The target is holo-[acyl-carrier-protein] synthase from Treponema.

Target sequence: MVLGIGVDIVKVQRFNSWIQNRKLVERFFSAEEVKILDSKVGVAQSLAARFAAKEAFGKALGTGIRNFELKEVEVKKDSLGKPFLQVSGAAKKLCETVGVEKIHLSISHEKEYAVAFIVLETA

Starting antibody Fv, numbered sequentially along each chain: VH: EVQLQQSGAELVKPGASVKLSCTASGFTSFNSAMHWVKQRPEQGLEWIGRIDLSDGEIKYDPKFQGKATITADTSSNAAYLQLSSLTSEDTAVYFCARRGKGPFYWGQGTLVTVSS VL: DIVLTQSPASLAVSLGQRATISCRASESINYGRFKQLHWYQQKPGQPPKLLIYRTSKLASGIPTRFSGSGSRTDFTLTINPVEADDVATYYCQQHQGFGLAFGGGTKLEIK

Here is the predicted structure of the unmutated complex.
Amino acid sequence: MVLGIGVDIVKVQRFNSWIQNRKLVERFFSAEEVKILDSKVGVAQSLAARFAAKEAFGKALGTGIRNFELKEVEVKKDSLGKPFLQVSGAAKKLCETVGVEKIHLSISHEKEYAVAFIVLETA
Amino acid sequence: EVQLQQSGAELVKPGASVKLSCTASGFTSFNSAMHWVKQRPEQGLEWIGRIDLSDGEIKYDPKFQGKATITADTSSNAAYLQLSSLTSEDTAVYFCARRGKGPFYWGQGTLVTVSS
Amino acid sequence: DIVLTQSPASLAVSLGQRATISCRASESINYGRFKQLHWYQQKPGQPPKLLIYRTSKLASGIPTRFSGSGSRTDFTLTINPVEADDVATYYCQQHQGFGLAFGGGTKLEIK
Repeated sequence: MVLGIGVDIVKVQRFNSWIQNRKLVERFFSAEEVKILDSKVGVAQSLAARFAAKEAFGKALGTGIRNFELKEVEVKKDSLGKPFLQVSGAAKKLCETVGVEKIHLSISHEKEYAVAFIVLETA
Repeated sequence: EVQLQQSGAELVKPGASVKLSCTASGFTSFNSAMHWVKQRPEQGLEWIGRIDLSDGEIKYDPKFQGKATITADTSSNAAYLQLSSLTSEDTAVYFCARRGKGPFYWGQGTLVTVSS
Repeated sequence: DIVLTQSPASLAVSLGQRATISCRASESINYGRFKQLHWYQQKPGQPPKLLIYRTSKLASGIPTRFSGSGSRTDFTLTINPVEADDVATYYCQQHQGFGLAFGGGTKLEIK
């Protein structure tokens, strides 16, 4: 059963100034995700895609970002390179309270925009 | 199909420890929290704590800190409840419970009797 | 912490009549549309059996004579008509963060 869906679109250029501000990135991204700043290419695009995923997750719950921090919603990759979400802290507490069984994530991007789509599923 | 299978009844002496098991099968949820619940004879239900089988994170009700130790073995999809320094107050049925397809599923319960 | 207070503690009802069991939460758990109060039936020697989830949704295989209602802090389980098989103790339950809160139970008997 679908508990909720969320979509978010983010301009990549928004993150051009973030690349030089590690403290700002650390505010919204997990320690593992902050390592993106060490990449040679696509840093702003990667940050934009992950930010869109975090925002879409909040929209799917219907609470926005209100009851958790965005760094608690980490975008990870599986062994095939496919992105998925892992939640911790207050975000995890909320998922357990609401009964979220599966979180489905799809990300698409081009030069100017990144978009993320989330489906929250229970039985 | 979803099942929670608990270990058999225990008869133990005061001051001893006991370790109970609960094995899950048929669950597909990434939200893998396994809960333990105590019920003394003719009494209500008391939450003890839970463990997330996916990452090992544990939370206890403060009332059971130091009494209960929850562990898991993710390779066998099992959770364990260890009770220490047993007293007559620990005589109860102990249930495991886990969210499945929406609602909670309960194990059959394990009776622990603490007697002379 | 949320405290669930059930009333009455025990209830005797004639066959064919209506039974009403109340559960009051000390504070509202409202995550938008997610109402997380559940009702269980427990017979001696058995684990709790889910009757109603998310306040008003009937669990699979449960007769339609069981119903749930309520909002915010006040919730009700209704059994109408009461049958002999309904002799049991009834519990309300909510999630509370990582934990579970339970009502004290209501024992239903036939007059």

All structures and binding effects described here come from computation, not from measurement.

The first variant has methionine in place of heavy-chain Phe30, leucine in place of heavy-chain Lys101 and glutamate in place of light-chain Gly97. In the starting design, Phe30 (CDR-H1) lies against target Glu101 and Lys102 and makes a backbone hydrogen bond with the former. Heavy-chain Lys101 (CDR-H3) rests on target Ala123, and the Gly97 backbone (CDR-L3) bonds to target Thr97. With these mutations on the binder, predicted binding is sharply down. No reliable complex emerges, and the loss cannot be assigned to any one mutation. The starting design remains the incumbent, the best design so far.

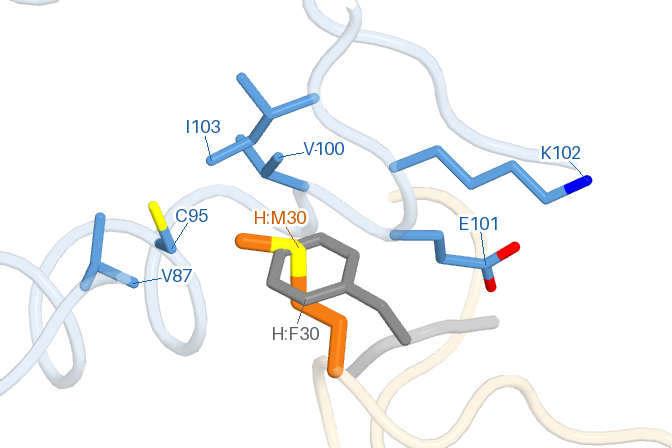
Methionine in place of heavy-chain Phe30 near target Val100, Glu101, Lys102 and Ile103, with the old side chain gray, the new one orange and target residues blue. Only one of the repeated predictions is pictured each time, with dashes for its possible hydrogen bonds; the text goes by what most predictions agree on, which may be fewer bonds.

The next variant puts tyrosine in place of heavy-chain Ala33 (CDR-H1), which grazes target Glu96, and arginine in place of heavy-chain Lys101, the neighbor of target Ala123. Introducing the pair greatly decreases predicted affinity, and the incumbent stays. Arginine preserves the positive charge, but the binding geometry is too uncertain to show what either residue does.

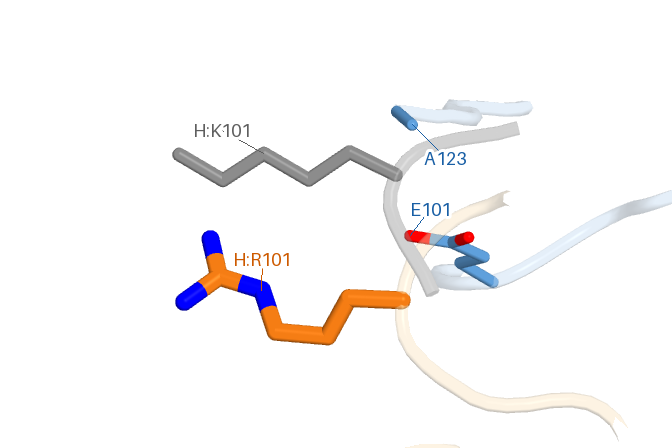
Arginine in place of heavy-chain Lys101, with target Glu101 and Ala123.

Another variant combines leucine in place of heavy-chain Ser29, leucine in place of heavy-chain Arg50 and serine in place of light-chain Arg54. Ser29 (CDR-H1) brushes target Glu101, while Arg50 (CDR-H2) forms a salt bridge with target Glu96 close to the like-charged Lys92. Arg54 (CDR-L2) lightly touches target Met1, Leu3, Val98 and Thr122. Should the binder carry all three, its affinity is expected to fall steeply, so none is kept. The complex cannot be modelled with confidence; removal of the salt bridge is one possible cause.

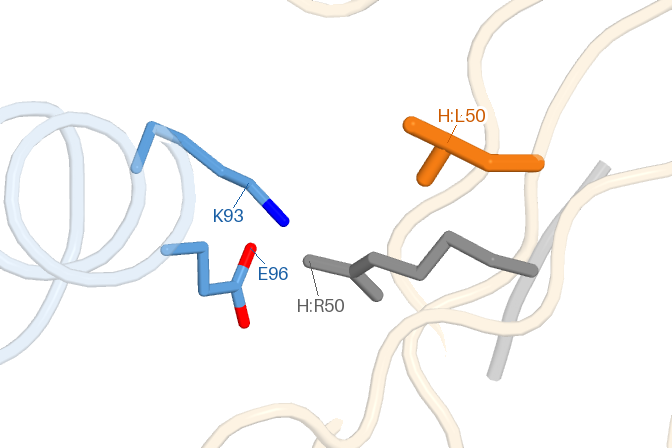
Leucine in place of heavy-chain Arg50, with target Lys93 and Glu96.

Tyrosine in place of heavy-chain Ala33, at the edge of target Glu96, is then tested alone. In the modelled complex, this is a strongly affinity-reducing change and is not adopted. Again there is no dependable pose. The starting interface may be unable to accommodate a ring where it had a methyl group.

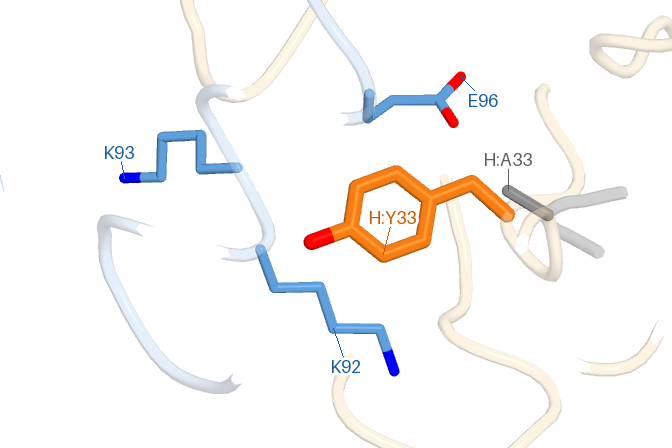
Tyrosine in place of heavy-chain Ala33, with target Lys92, Lys93 and Glu96.

The following variant has isoleucine in place of heavy-chain Phe30, alanine in place of heavy-chain Arg99 and leucine in place of light-chain Tyr31. Phe30 sits on target Glu101 and Lys102. Arg99 (CDR-H3) bonds to the backbone of target Glu96 and lies against target Gly99, while Tyr31 (CDR-L1) covers target Leu94 and Thr97. This variant is predicted to bind more avidly than the incumbent and replaces it.

Heavy-chain Ile30 keeps the backbone bond to target Glu101 and packs against that residue, Val100 and Ile103. Heavy-chain Ala99 makes no persistent contact, and light-chain Leu31 retains target Leu94. Light-chain Phe34 gains target Thr63 and light-chain His95 bonds to the target Glu96 backbone, while the contacts of heavy-chain Lys101 with target Ala123 and light-chain Gly97 with target Thr97 disappear. Smaller side chains may let the loops settle onto nonpolar surface, although the individual contributions are unresolved.

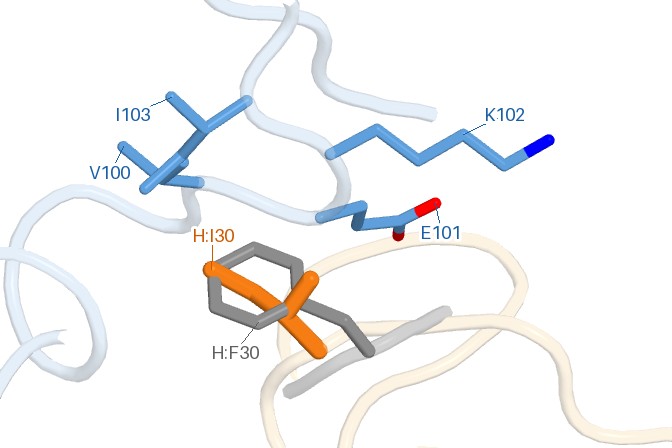
Isoleucine in place of heavy-chain Phe30, with target Val100, Glu101, Lys102 and Ile103.

Next comes tryptophan in place of light-chain Arg33 (CDR-L1), which hydrogen-bonds to the backbone of target Leu3, Ala60 and Leu61. With tryptophan on the binder, computed binding is far down against the incumbent, which is retained. No credible pose is found. A rigid indole probably cannot replace a flexible guanidinium side chain that donates to several carbonyls at once.

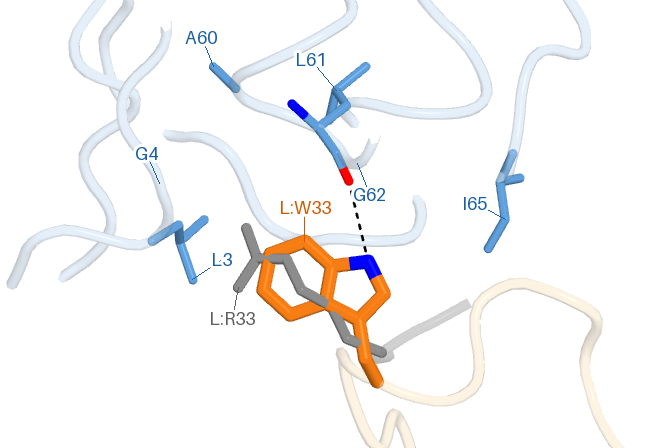
Tryptophan in place of light-chain Arg33, with target Leu3, Ala60, Leu61 and Ile65.

A further variant carries arginine in place of heavy-chain Gly100, methionine in place of light-chain Phe34 and serine in place of light-chain His95. Gly100 (CDR-H3) just reaches target Glu101, and Phe34 (CDR-L1) contacts target Leu3, Thr63 and Val98. His95 (CDR-L3) rests on target Thr97 and bonds to the target Glu96 backbone. Introducing these mutations markedly decreases predicted affinity, and they are dropped. With the complex unresolved, crowding at the glycine site and lost light-chain packing are both plausible explanations.

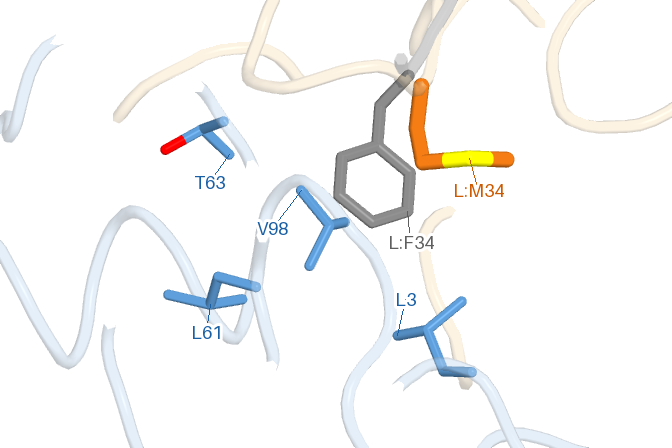
Methionine in place of light-chain Phe34, overlaid on the earlier design's pose, with target Leu3, Leu61, Thr63 and Val98.

Isoleucine is then tried in place of heavy-chain Asp52 (CDR-H2), which forms a salt bridge with target Lys92 but also lies near the like-charged target Glu96. Should the binder carry this mutation, its affinity is predicted to fall a long way, so the aspartate stays. The variant has no well-defined pose. Pairing with the lysine apparently matters more than relieving repulsion from the glutamate.

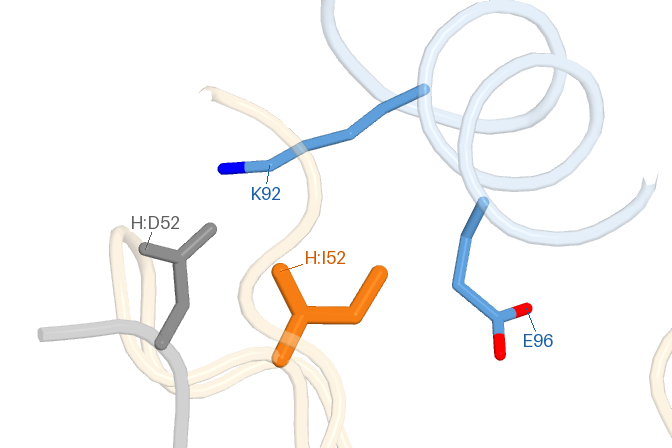
Isoleucine in place of heavy-chain Asp52, with target Lys92 and Glu96.

The next variant pairs isoleucine in place of heavy-chain Ser29, which now lies against target Glu101, with glutamine in place of heavy-chain Glu57 (CDR-H2), another salt-bridge partner of target Lys92. For the modelled complex, this is a severely affinity-reducing combination, and the incumbent stands. Ile29 has no stable contact, Gln57 only skims the lysine, and heavy-chain Ile30 loses target Val100 and Glu101, backbone bond included. Light-chain Leu31 and Gln36 gain contacts with target Val98, and light-chain Lys57 with target Met1. This suggests a shift toward the light chain at the expense of CDR-H1, which either mutation could cause.

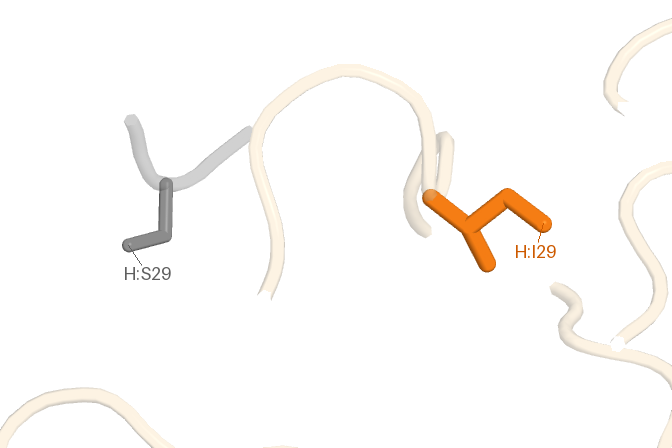
Isoleucine in place of heavy-chain Ser29, with the old binder overlaid on the new pose and no target residue close enough to draw.

Tyrosine in place of heavy-chain Ala33 returns, now with methionine in place of light-chain His95. The alanine still grazes target Glu96, while the histidine bonds to that residue's backbone and touches target Thr97. This variant is predicted to bind more avidly than the incumbent, and both mutations are carried forward.

Tyr33 lies along target Lys92, Lys93 and Glu96, on one face of a helix. Met95 packs against target Glu96 and Thr97 and makes backbone hydrogen bonds to target Lys93 and Thr97. In the heavy chain, Ile30 gains target Cys95, Asn31 bonds to the target Val100 backbone and Ser32 bonds to target Lys92, while Arg50 gives up its salt bridge. Both new residues may exploit the aliphatic stems of the helix's charged side chains. Since tyrosine alone lowers predicted affinity in the starting design, its fit here probably depends on the methionine, the mutations adopted earlier, or both.

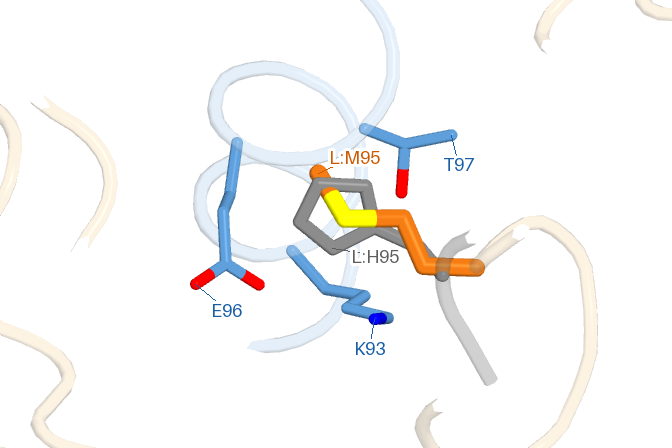
Methionine in place of light-chain His95, with target Lys93, Glu96 and Thr97.

The following variant has tyrosine in place of heavy-chain Asn31, the CDR-H1 residue bonded to the target Val100 backbone. With tyrosine here, predicted binding is down by a wide margin, and the incumbent is unchanged. The ring contacts target Lys92, Cys95, Glu96 and Val100, but heavy-chain Ser32 loses its hydrogen bond to that lysine. The ring may be too large for the site and disturb the pairing next door.

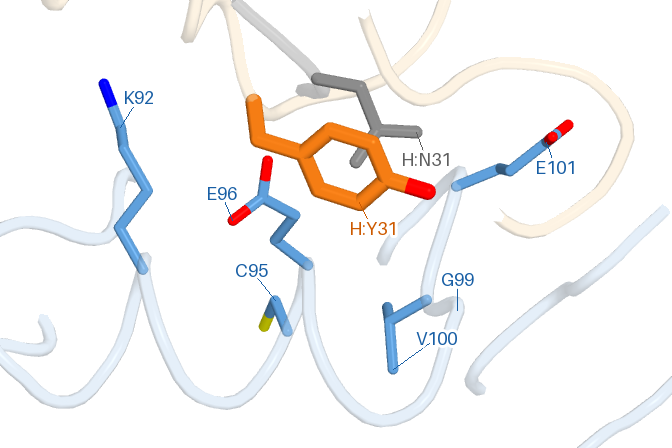
Tyrosine in place of heavy-chain Asn31, with target Lys92, Cys95, Glu96 and Val100.

Methionine is next put in place of light-chain Arg33, still bonded to the backbone of target Leu3, Ala60 and Leu61. Introducing it drastically decreases computed affinity, and the arginine is kept. As with tryptophan, no trustworthy complex results. Methionine is long and flexible but cannot donate side-chain hydrogen bonds, which suggests that this site needs the guanidinium group itself.

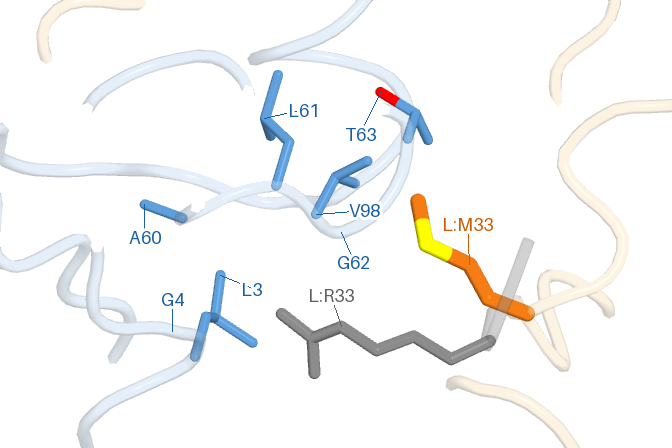
Methionine in place of light-chain Arg33, with target Leu3, Ala60, Leu61 and Thr63.

Another variant has proline in place of light-chain Gly99 (CDR-L3), which makes only glancing contact with target Lys93. Should the binder carry it, affinity is expected to fall sharply, so it is set aside. The pose is uncertain, and so slight a contact does not explain the loss. Proline may forbid a loop conformation that glycine allows.

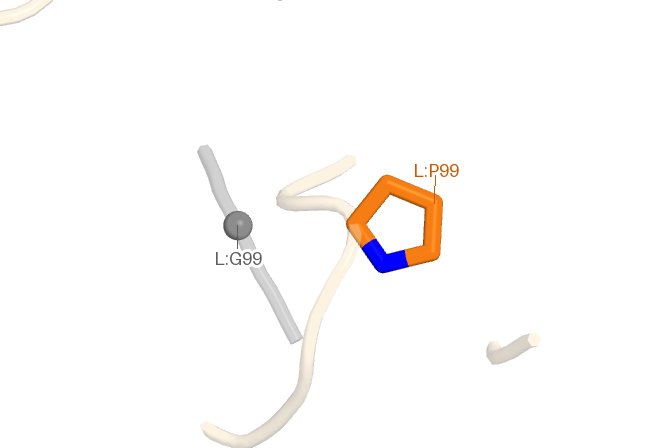
Proline in place of light-chain Gly99, with no target residue close enough to draw.

Leucine is then tested in place of heavy-chain Asn31, again replacing the residue bonded to the target Val100 backbone. In the modelled complex, this is an affinity-enhancing change, and the variant becomes the incumbent. Leucine packs against target Cys95, Glu96 and Val100, and unlike tyrosine it leaves heavy-chain Ser32 bonded to target Lys92. Heavy-chain Tyr33 adds a bond to the target Lys93 backbone, and heavy-chain Asp52 packs against target Lys92. Light-chain Phe34 trades target Thr63 for Ile65, while light-chain Leu31 loses target Thr63 and heavy-chain Ile30 loses target Val100. The site seems to reward a medium-sized nonpolar group over either an amide or a bulky ring.

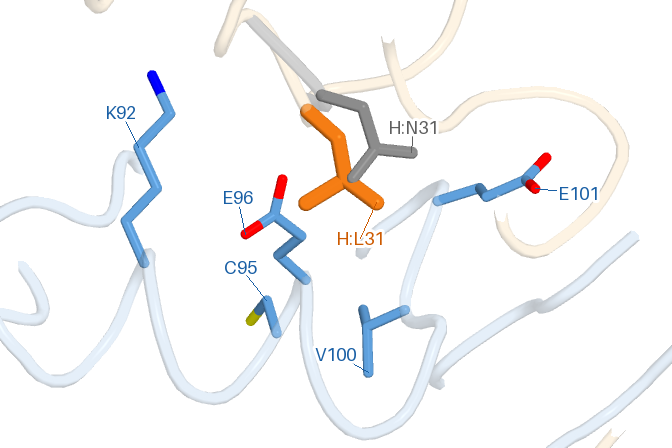
Leucine in place of heavy-chain Asn31, with target Lys92, Cys95, Glu96 and Val100.

The next variant has aspartate in place of heavy-chain Thr28, aspartate in place of light-chain Asn30 and proline in place of light-chain Gln36. Thr28 brushes target Lys102, Asn30 has no lasting contact, and Gln36 rests on target Thr97 and Val98. This variant is predicted to bind about as well as the incumbent and does not replace it. Asp28 forms a salt bridge with target Lys102, Asp30 stays free, and Pro36 keeps only target Thr97. Other packing contacts come and go, and light-chain Arg54 loses its hydrogen bond to target Thr122. The gains and losses may simply cancel.

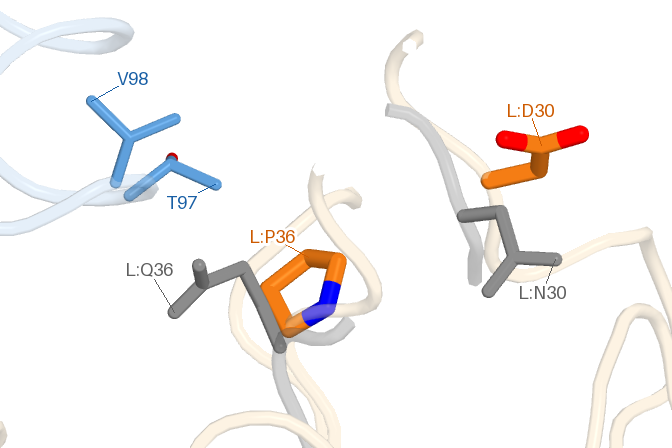
Proline in place of light-chain Gln36 and aspartate in place of light-chain Asn30, with target Thr97 and Val98.

The best design overall carries heavy-chain Ile30, Leu31, Tyr33 and Ala99 with light-chain Leu31 and Met95. Its interface is modelled with confidence, and it is predicted to bind far better than the starting design.

Final sequence: VH: EVQLQQSGAELVKPGASVKLSCTASGFTSILSYMHWVKQRPEQGLEWIGRIDLSDGEIKYDPKFQGKATITADTSSNAAYLQLSSLTSEDTAVYFCARAGKGPFYWGQGTLVTVSS VL: DIVLTQSPASLAVSLGQRATISCRASESINLGRFKQLHWYQQKPGQPPKLLIYRTSKLASGIPTRFSGSGSRTDFTLTINPVEADDVATYYCQQMQGFGLAFGGGTKLEIK

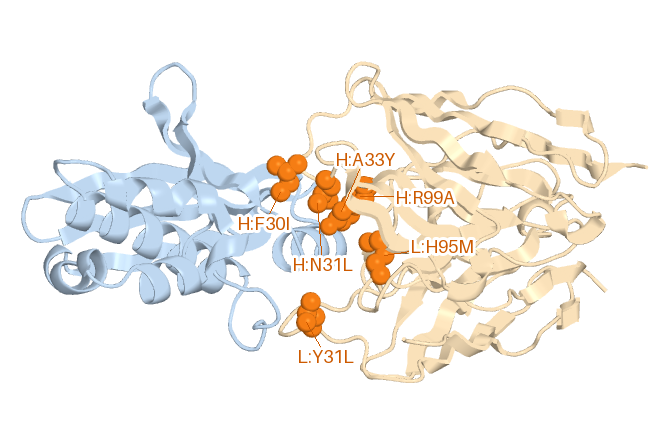
The whole final complex, with the target pale blue, the binder pale orange and side chains that differ from the start as orange spheres.

The predictions favor a binder that covers the target helix from Lys92 to Val98 and continues onto Val100, Glu101 and Ile103. Medium-sized aliphatic residues at heavy-chain 30 and 31 suit the surface around target Cys95, with the backbone bond to target Glu101 preserved. Heavy-chain Tyr33 and light-chain Met95 suit the helix face when introduced together, alongside the earlier mutations. Target Lys92 calls for a carboxylate at heavy-chain 52, supported by hydrogen bonds from heavy-chain Ser32 and Ser54. On the other flank, the predictions favor arginine at light-chain 33 for the backbone of target Leu3, Ala60 and Leu61, with nonpolar light-chain Leu31 and Phe34 covering target Leu3, Ile65, Leu94 and Val98. They disfavor hydrophobic replacements for that arginine or for heavy-chain Asp52, tyrosine at heavy-chain 31, proline at light-chain 99, and tyrosine at heavy-chain 33 in an otherwise unchanged binder.